The target is a ubiquitin-like domain-containing protein: MAEVYVVRVTVGNNVQKETKDVPSTETLRTTLENANIDYTRGITTLDGSSLKAGDMDKTYAELGITGRTFLLNVVKADNA

The starting binder is an antibody Fv: VH: EVQLVESGGNLVQPGGSLRLSCEVSGFTLSGSMMSWVRQAPGQGLEWLSIIKKKGSTNYAESVKDRFTISRPDSKNTLYLQMNSLRAEDTGTYFCARDSVELGIFPDVWGQGTTVTVSS VL: DIQMTQSPSSLSASVGDRVTITCQASQDVLDFLNWYQQKPGKAPKLLIYGAKTLQTGVSSKFSGSGSGTHFTLTISSLQPEDIATYYCQQGLLQPFSFGGGTKVEIK

A model of the two together, with the target as the first chain:
Amino acid sequence: MAEVYVVRVTVGNNVQKETKDVPSTETLRTTLENANIDYTRGITTLDGSSLKAGDMDKTYAELGITGRTFLLNVVKADNA
Amino acid sequence: EVQLVESGGNLVQPGGSLRLSCEVSGFTLSGSMMSWVRQAPGQGLEWLSIIKKKGSTNYAESVKDRFTISRPDSKNTLYLQMNSLRAEDTGTYFCARDSVELGIFPDVWGQGTTVTVSS
Amino acid sequence: DIQMTQSPSSLSASVGDRVTITCQASQDVLDFLNWYQQKPGKAPKLLIYGAKTLQTGVSSKFSGSGSGTHFTLTISSLQPEDIATYYCQQGLLQPFSFGGGTKVEIK
Repeated sequence: MAEVYVVRVTVGNNVQKETKDVPSTETLRTTLENANIDYTRGITTLDGSSLKAGDMDKTYAELGITGRTFLLNVVKADNA
Repeated sequence: EVQLVESGGNLVQPGGSLRLSCEVSGFTLSGSMMSWVRQAPGQGLEWLSIIKKKGSTNYAESVKDRFTISRPDSKNTLYLQMNSLRAEDTGTYFCARDSVELGIFPDVWGQGTTVTVSS
Repeated sequence: DIQMTQSPSSLSASVGDRVTITCQASQDVLDFLNWYQQKPGKAPKLLIYGAKTLQTGVSSKFSGSGSGTHFTLTISSLQPEDIATYYCQQGLLQPFSFGGGTKVEIK
């Protein structure tokens, strides 16, 4: 049984972002949904790295995230 | 006070290996992300590698498969193992603590250690 | 990979001049753009993070602006202690690339 702690996450996309405190038991998907971020487009990243398969449904605790983190869905400017 | 002290820089032959150390004090190593950044003589800065809080790692393409960043749990020391060294690896190597306040960025740097690769 | 292009590559200005350095990213980096000062023989020092937030202990003579792909660093009144090379760096996506640097000298 792991203790719940608070994570300060910056969540958003190229247009908008917000910083909020969430419980370590929240999943990345829930954070994105609560912030109204459409993650079906672009690339979802955690601390600058693309998510691995299945990571969207992991909690911050399962991913070992403590303190501040950023969770962003971003698009490349040009893919000609 | 936060301090990062690199060591292990040396003169090595091409194809050789070298392990750099970065001893930290004033903060918990497991509580921060850590990066290595290098600077060739007279040139700009090049990000090389990061180790995240749970030990996952990422590398710049220029050093992938030759360099390994590590942080053994029993030590307060960050390492960079460099194998198959080339002349273009010559430079000063800095360890840095990363902040995640607004993106990933080195906020505290060591003084650097110099690696020279020549025959 | 995100390319960071700084201009100018070098400049000379007089003591007291206002100096502006620019940084352009090859794709949108939001406001995840940082500025560093590096004096000869020394490690880089963080000046500004998040495009415009001054790092603790850094003189307010430095200021940053911009978002997306175009950013500037301004030195309000250039002094001899500001002789250095200045680097931008994006913190959005690995590899967390640096610009090529702008060398600032006093004429």

The site spreads over strands and loops of the target. Phe70, Leu72 and Val74 form a hydrophobic stretch of strand, with Asn14, Lys17 and Arg68 nearby. A polar loop supplies Asp47, Gly48 and Ser49, and the segment from Leu63 to Thr66 lies at the edge.

Binder residues carry H: for the heavy chain or L: for the light chain, and unprefixed residues belong to the target. Numbering runs sequentially along each chain. Every structure and outcome here is a computed prediction, and none has been measured experimentally. Each variant is compared with the template, the best design up to that point.

## Glutamate at L:94

What happens when CDR-L3 takes on a negative charge through L:Q94E? The modelled interaction gets stronger, and this variant becomes the template.

L:Gln94 makes a backbone hydrogen bond with Gly48 and also bonds to Ser49. Glutamate keeps both and settles more closely against these residues. Elsewhere, H:Val100 gains contact with Phe70, while H:Asn58 loses its bond to Ser49. A carboxylate is a good acceptor for a serine hydroxyl, which may account for the gain.

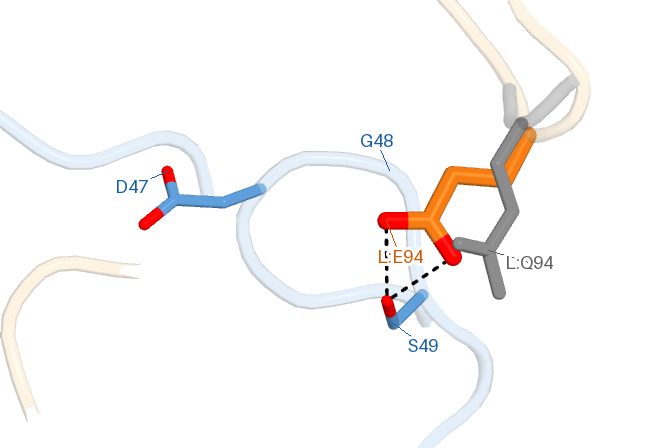
L:Q94E beside Asp47, Gly48 and Ser49, with the old side chain gray, the new one orange and the target's residues blue. In every panel, a dashed line is a polar contact in that particular model; only those that persist from model to model count as bonds in the text.

## Tyrosine at L:30

How does CDR-L1 respond to the aromatic ring of L:L30Y? The calculation disfavors it, and leucine stays.

L:Leu30 rests against Asn14. Tyrosine also reaches Asn13 and Leu72 and hydrogen-bonds to the backbone of Asn14 and Asn73, while H:Asn58 regains its bond to Ser49. These added contacts do not explain the result, though fitting a bulky ring here may carry a cost.

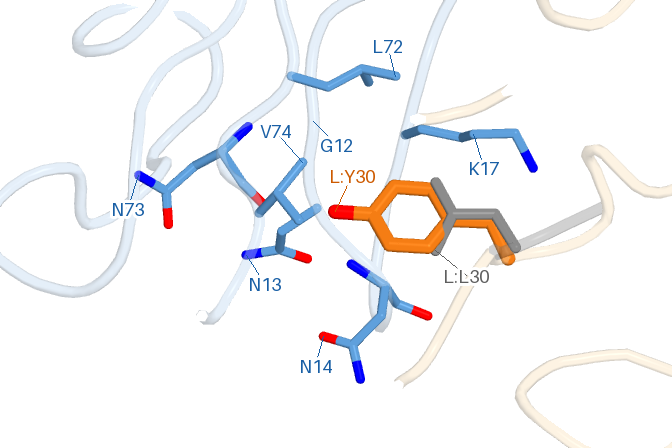
L:L30Y with Asn13, Asn14, Leu72 and Asn73.

## Phenylalanine at L:92

What about a ring in CDR-L3, with L:L92F? This substitution is expected to reduce affinity sharply, and it is dropped.

L:Leu92 lies against Val74, and phenylalanine touches both Val74 and Leu72. The chemistry looks compatible, so shape is the likelier problem: a broad, rigid ring may sit poorly where a branched chain fits.

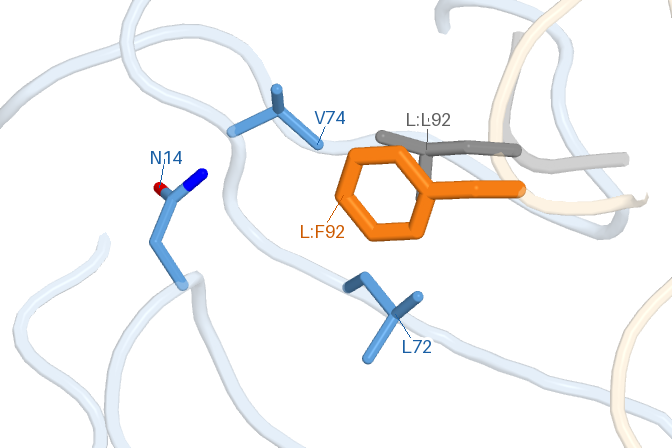
L:L92F with Asn14, Leu72 and Val74.

## Phenylalanine at H:33

Does the same side chain suit CDR-H1, as H:M33F? The calculation favors it, and it joins L:Glu94 in the template.

H:Met33 has no lasting contact with the target, whereas phenylalanine leans against Asp47. H:Val100 meanwhile loses touch with Phe70. A ring may fill this space better than flexible methionine, although the new contact need not be the cause.

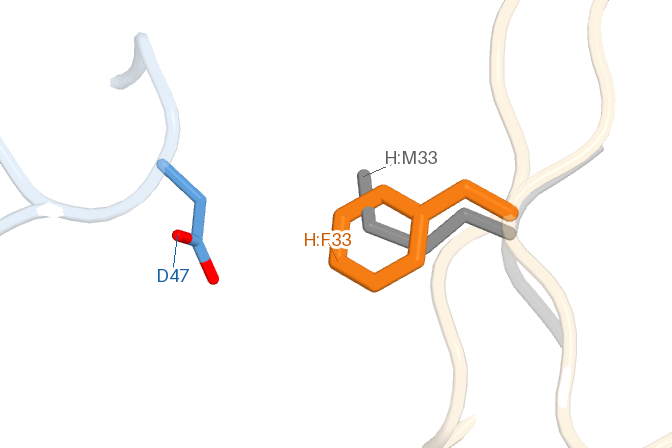
H:M33F beside Asp47.

## Isoleucine at L:30

What if leucine gives way to its isomer, in L:L30I? The modelled interaction is essentially unchanged, so the template stands.

Isoleucine meets Asn14 just as leucine does. Elsewhere, L:Gln27 gains contact with Ala77, and H:Val100 loses a backbone hydrogen bond to Arg68. With size and hydrophobicity preserved, the position of the branch seems to matter little.

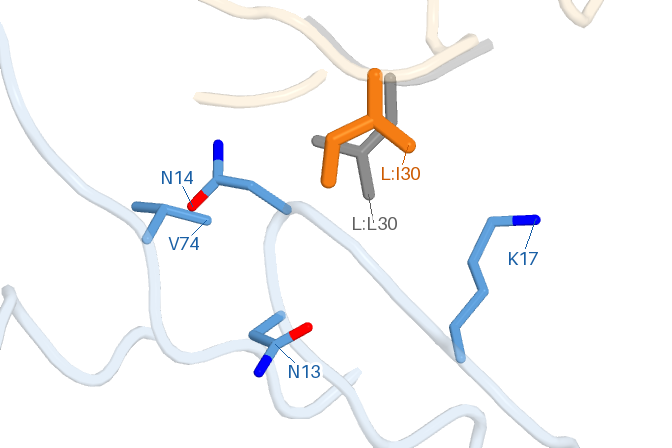
L:L30I with Asn13, Asn14, Lys17 and Val74.

## Serine at H:54

What comes of shortening a CDR-H2 side chain through H:K54S? It is expected to enhance affinity, and the substitution is carried forward.

H:Lys54 lies against Gly64, while serine only grazes Leu63, Gly64 and Ile65. Its neighbor H:Lys53 gains a hydrogen bond to Thr66. Removing a long, charged side chain with no acidic partner may let the loop settle better.

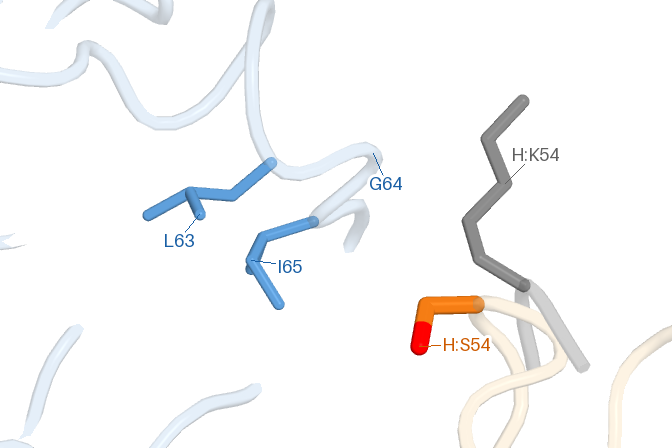
H:K54S with Leu63, Gly64 and Ile65.

## Valine at L:92

How does a smaller branched residue fare, in L:L92V? The modelled interaction gets weaker, and L:Leu92 is retained.

Leucine's firm contact with Val74 gives way to glancing ones with Thr45, Gly48, Leu72 and Val74. L:Leu93 also loses Thr45 and Val74, and L:Asp28 loses its hydrogen bond to Asn14, although L:Leu30 picks up Asn13. Valine seems too short to hold this loop against the strand.

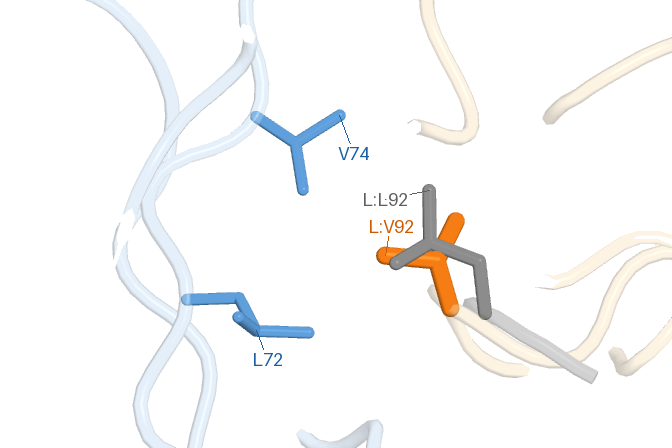
L:L92V with Leu72 and Val74.

## Serine at L:93

What does the small, polar side chain of L:L93S do next door? It is disfavored by the calculation and left behind.

L:Leu93 covers Thr45 and Val74, but serine merely brushes Gly48. The likely cost is the lost burial of nonpolar surface, for which the hydroxyl offers no compensating bond.

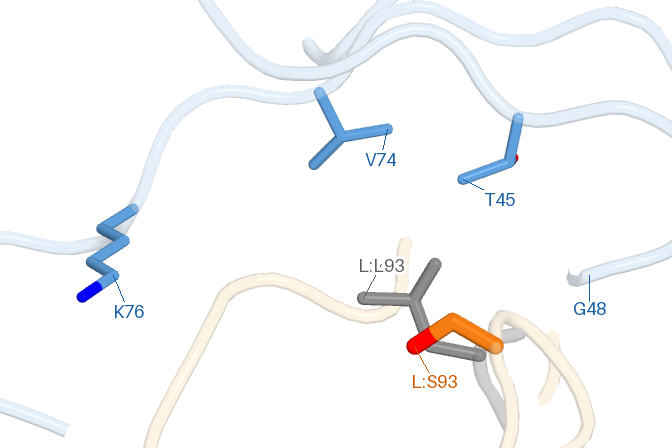
L:L93S with Thr45, Gly48, Val74 and Lys76.

## Glutamate at H:102

Does a charge in CDR-H3 matter, as in H:L102E? Predicted affinity stays about level, and the template keeps leucine.

Both side chains only skim Phe70, although H:Ile104 gains contact with that ring in the variant. Tolerance of such different chemistry suggests that H:102 contributes little directly.

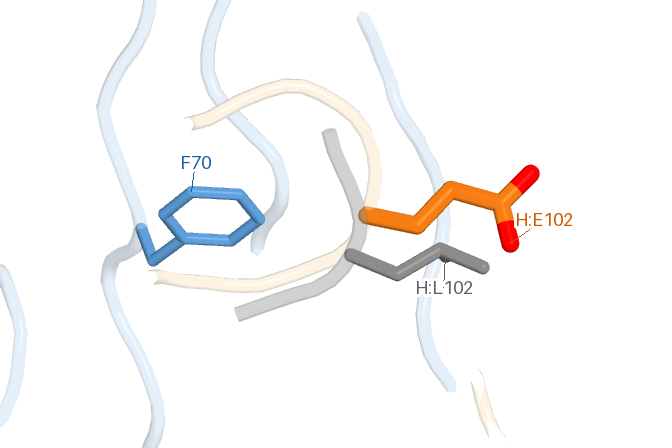
H:L102E near Phe70.

## Isoleucine at L:30, with H:Ser54

Does L:L30I behave differently now that the template contains H:Ser54? Again the calculation shows no real preference, and leucine remains.

The contact with Asn14 persists, and this time nothing shifts elsewhere. Agreement on both backgrounds supports treating these isomers as interchangeable here.

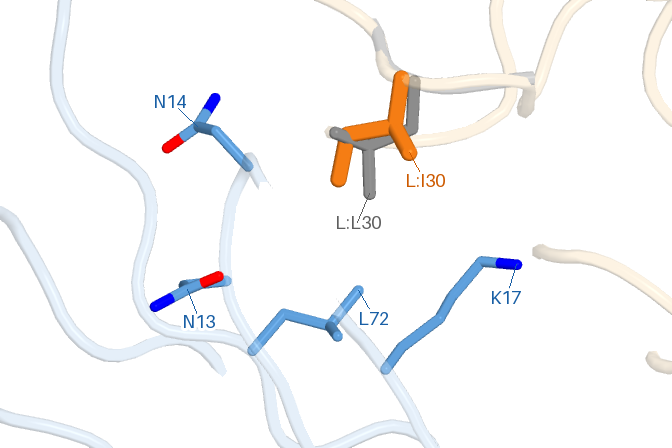
L:L30I with Asn13, Asn14, Lys17 and Leu72.

## Histidine at H:33

How does a smaller, polar ring compare, in H:F33H? The modelled interaction holds roughly steady, so phenylalanine stays.

Histidine does not maintain phenylalanine's contact with Asp47, while H:Lys53 gains a hydrogen bond to the Thr66 backbone. That bond may compensate, or the advantage over methionine may come from ring shape more than from touching Asp47.

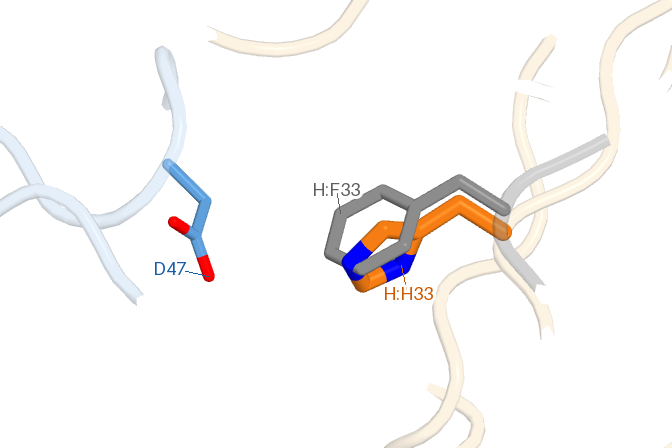
H:F33H near Asp47.

## Tyrosine at H:33

And what does a hydroxyl add, through H:F33Y? It is expected to leave affinity much the same, and it is not adopted.

Tyrosine keeps the ring against Asp47 and adds a hydrogen bond to it. Both partners must give up water to form that bond, which may cancel its benefit.

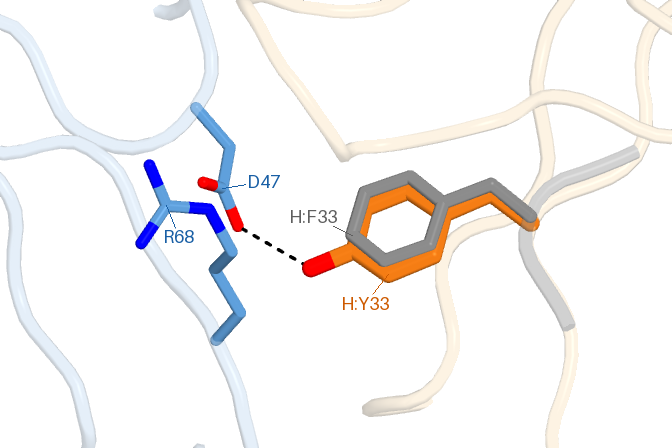
H:F33Y with Asp47 and Arg68.

## Threonine at L:30

What follows from the shorter, more polar side chain of L:L30T? Predicted affinity falls, and the template is unchanged.

Threonine still touches Asn14. However, L:Asp28 trades its side-chain hydrogen bond to Asn14 for one through its backbone, and L:Gln27 loses Lys76. Taken with the tyrosine and isoleucine variants, this suggests that a medium-sized aliphatic residue best positions CDR-L1.

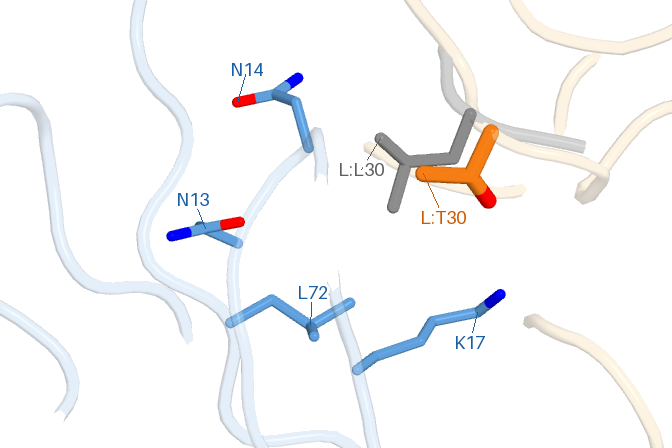
L:L30T with Asn13, Asn14, Lys17 and Leu72.

## Tyrosine at L:92

How is a ring with a polar tip received, in L:L92Y? The calculation disfavors it, so leucine stays.

Like phenylalanine, tyrosine extends the Val74 contact to Leu72. L:Leu30 gains Lys17, but L:Asp28 loses its hydrogen bond to Asn14. Since valine and both rings are disfavored, this spot appears to select for leucine's size and shape.

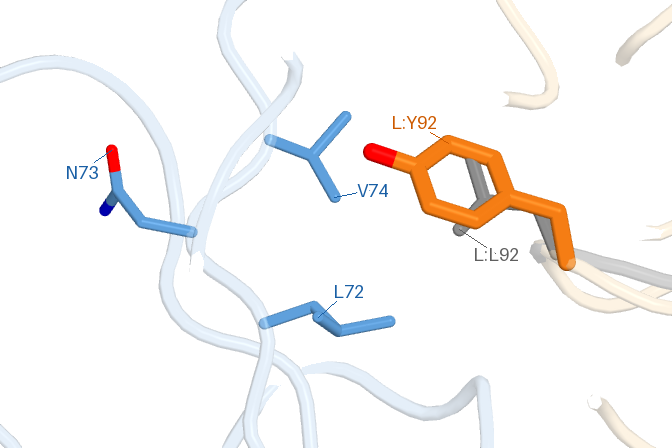
L:L92Y with Leu72, Asn73 and Val74.

## Asparagine at H:52

What happens when CDR-H2 exchanges a long cation for a short amide, in H:K52N? The modelled interaction gets much weaker, and lysine is kept.

H:Lys52 lies along Asp47 and hydrogen-bonds to its backbone and to Ser49. Asparagine makes no persistent contact. H:Lys53 exchanges its bond to the Thr66 side chain for bonds to the backbone of Thr66 and Arg68, and L:Leu93 loses Thr45 and Val74. Lysine's reach and charge probably anchor this target loop, with effects extending to the light chain.

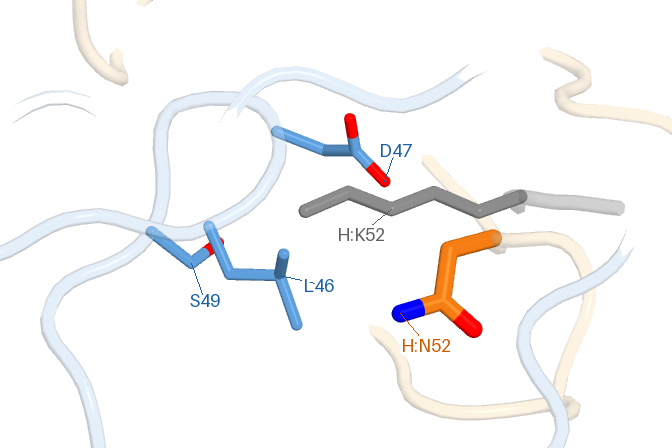
H:K52N with Leu46, Asp47 and Ser49.

## The resulting design

The best design overall combines L:Q94E, H:M33F and H:K54S. The calculation favors it greatly over the starting antibody and predicts its interface with confidence.

Its sequence is: VH: EVQLVESGGNLVQPGGSLRLSCEVSGFTLSGSFMSWVRQAPGQGLEWLSIIKKSGSTNYAESVKDRFTISRPDSKNTLYLQMNSLRAEDTGTYFCARDSVELGIFPDVWGQGTTVTVSS VL: DIQMTQSPSSLSASVGDRVTITCQASQDVLDFLNWYQQKPGKAPKLLIYGAKTLQTGVSSKFSGSGSGTHFTLTISSLQPEDIATYYCQQGLLEPFSFGGGTKVEIK

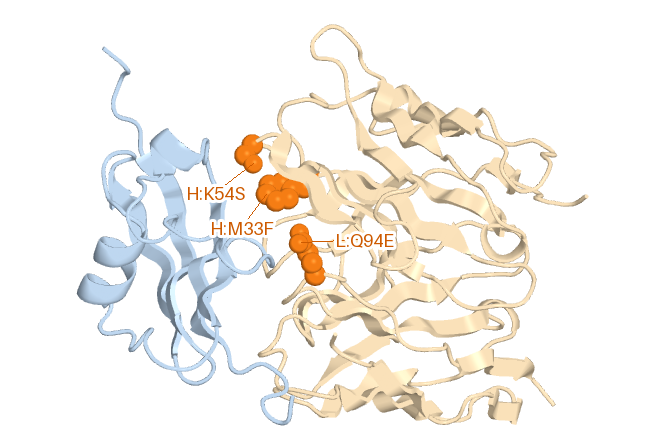
The whole final complex, with the target pale blue, the binder pale orange and the side chains that differ from the start as orange spheres.

## What this target wants

The predictions favor gripping the Asp47–Ser49 loop with a long, positive side chain at H:52 and glutamate at L:94. A ring suits H:33, where phenylalanine, histidine and tyrosine perform similarly. Serine is preferred to lysine at H:54, while H:102 accepts either leucine or glutamate.

Along the strand, the predictions favor leucine at both L:92 and L:93 against Val74, with leucine or isoleucine at L:30 beside Asn14. The modelled interface also includes L:Phe32 against Phe70 and Leu72, the salt bridge from L:Asp31 to Lys17, and H:Val100 and H:Glu101 at Arg68, though no variant tests these positions.

The calculation argues against rings at L:92, tyrosine at L:30, and shorter side chains at H:52, L:30, L:92 or L:93. Extra contacts alone do not reliably improve predicted affinity, and a side chain's fit to the available space appears to matter more.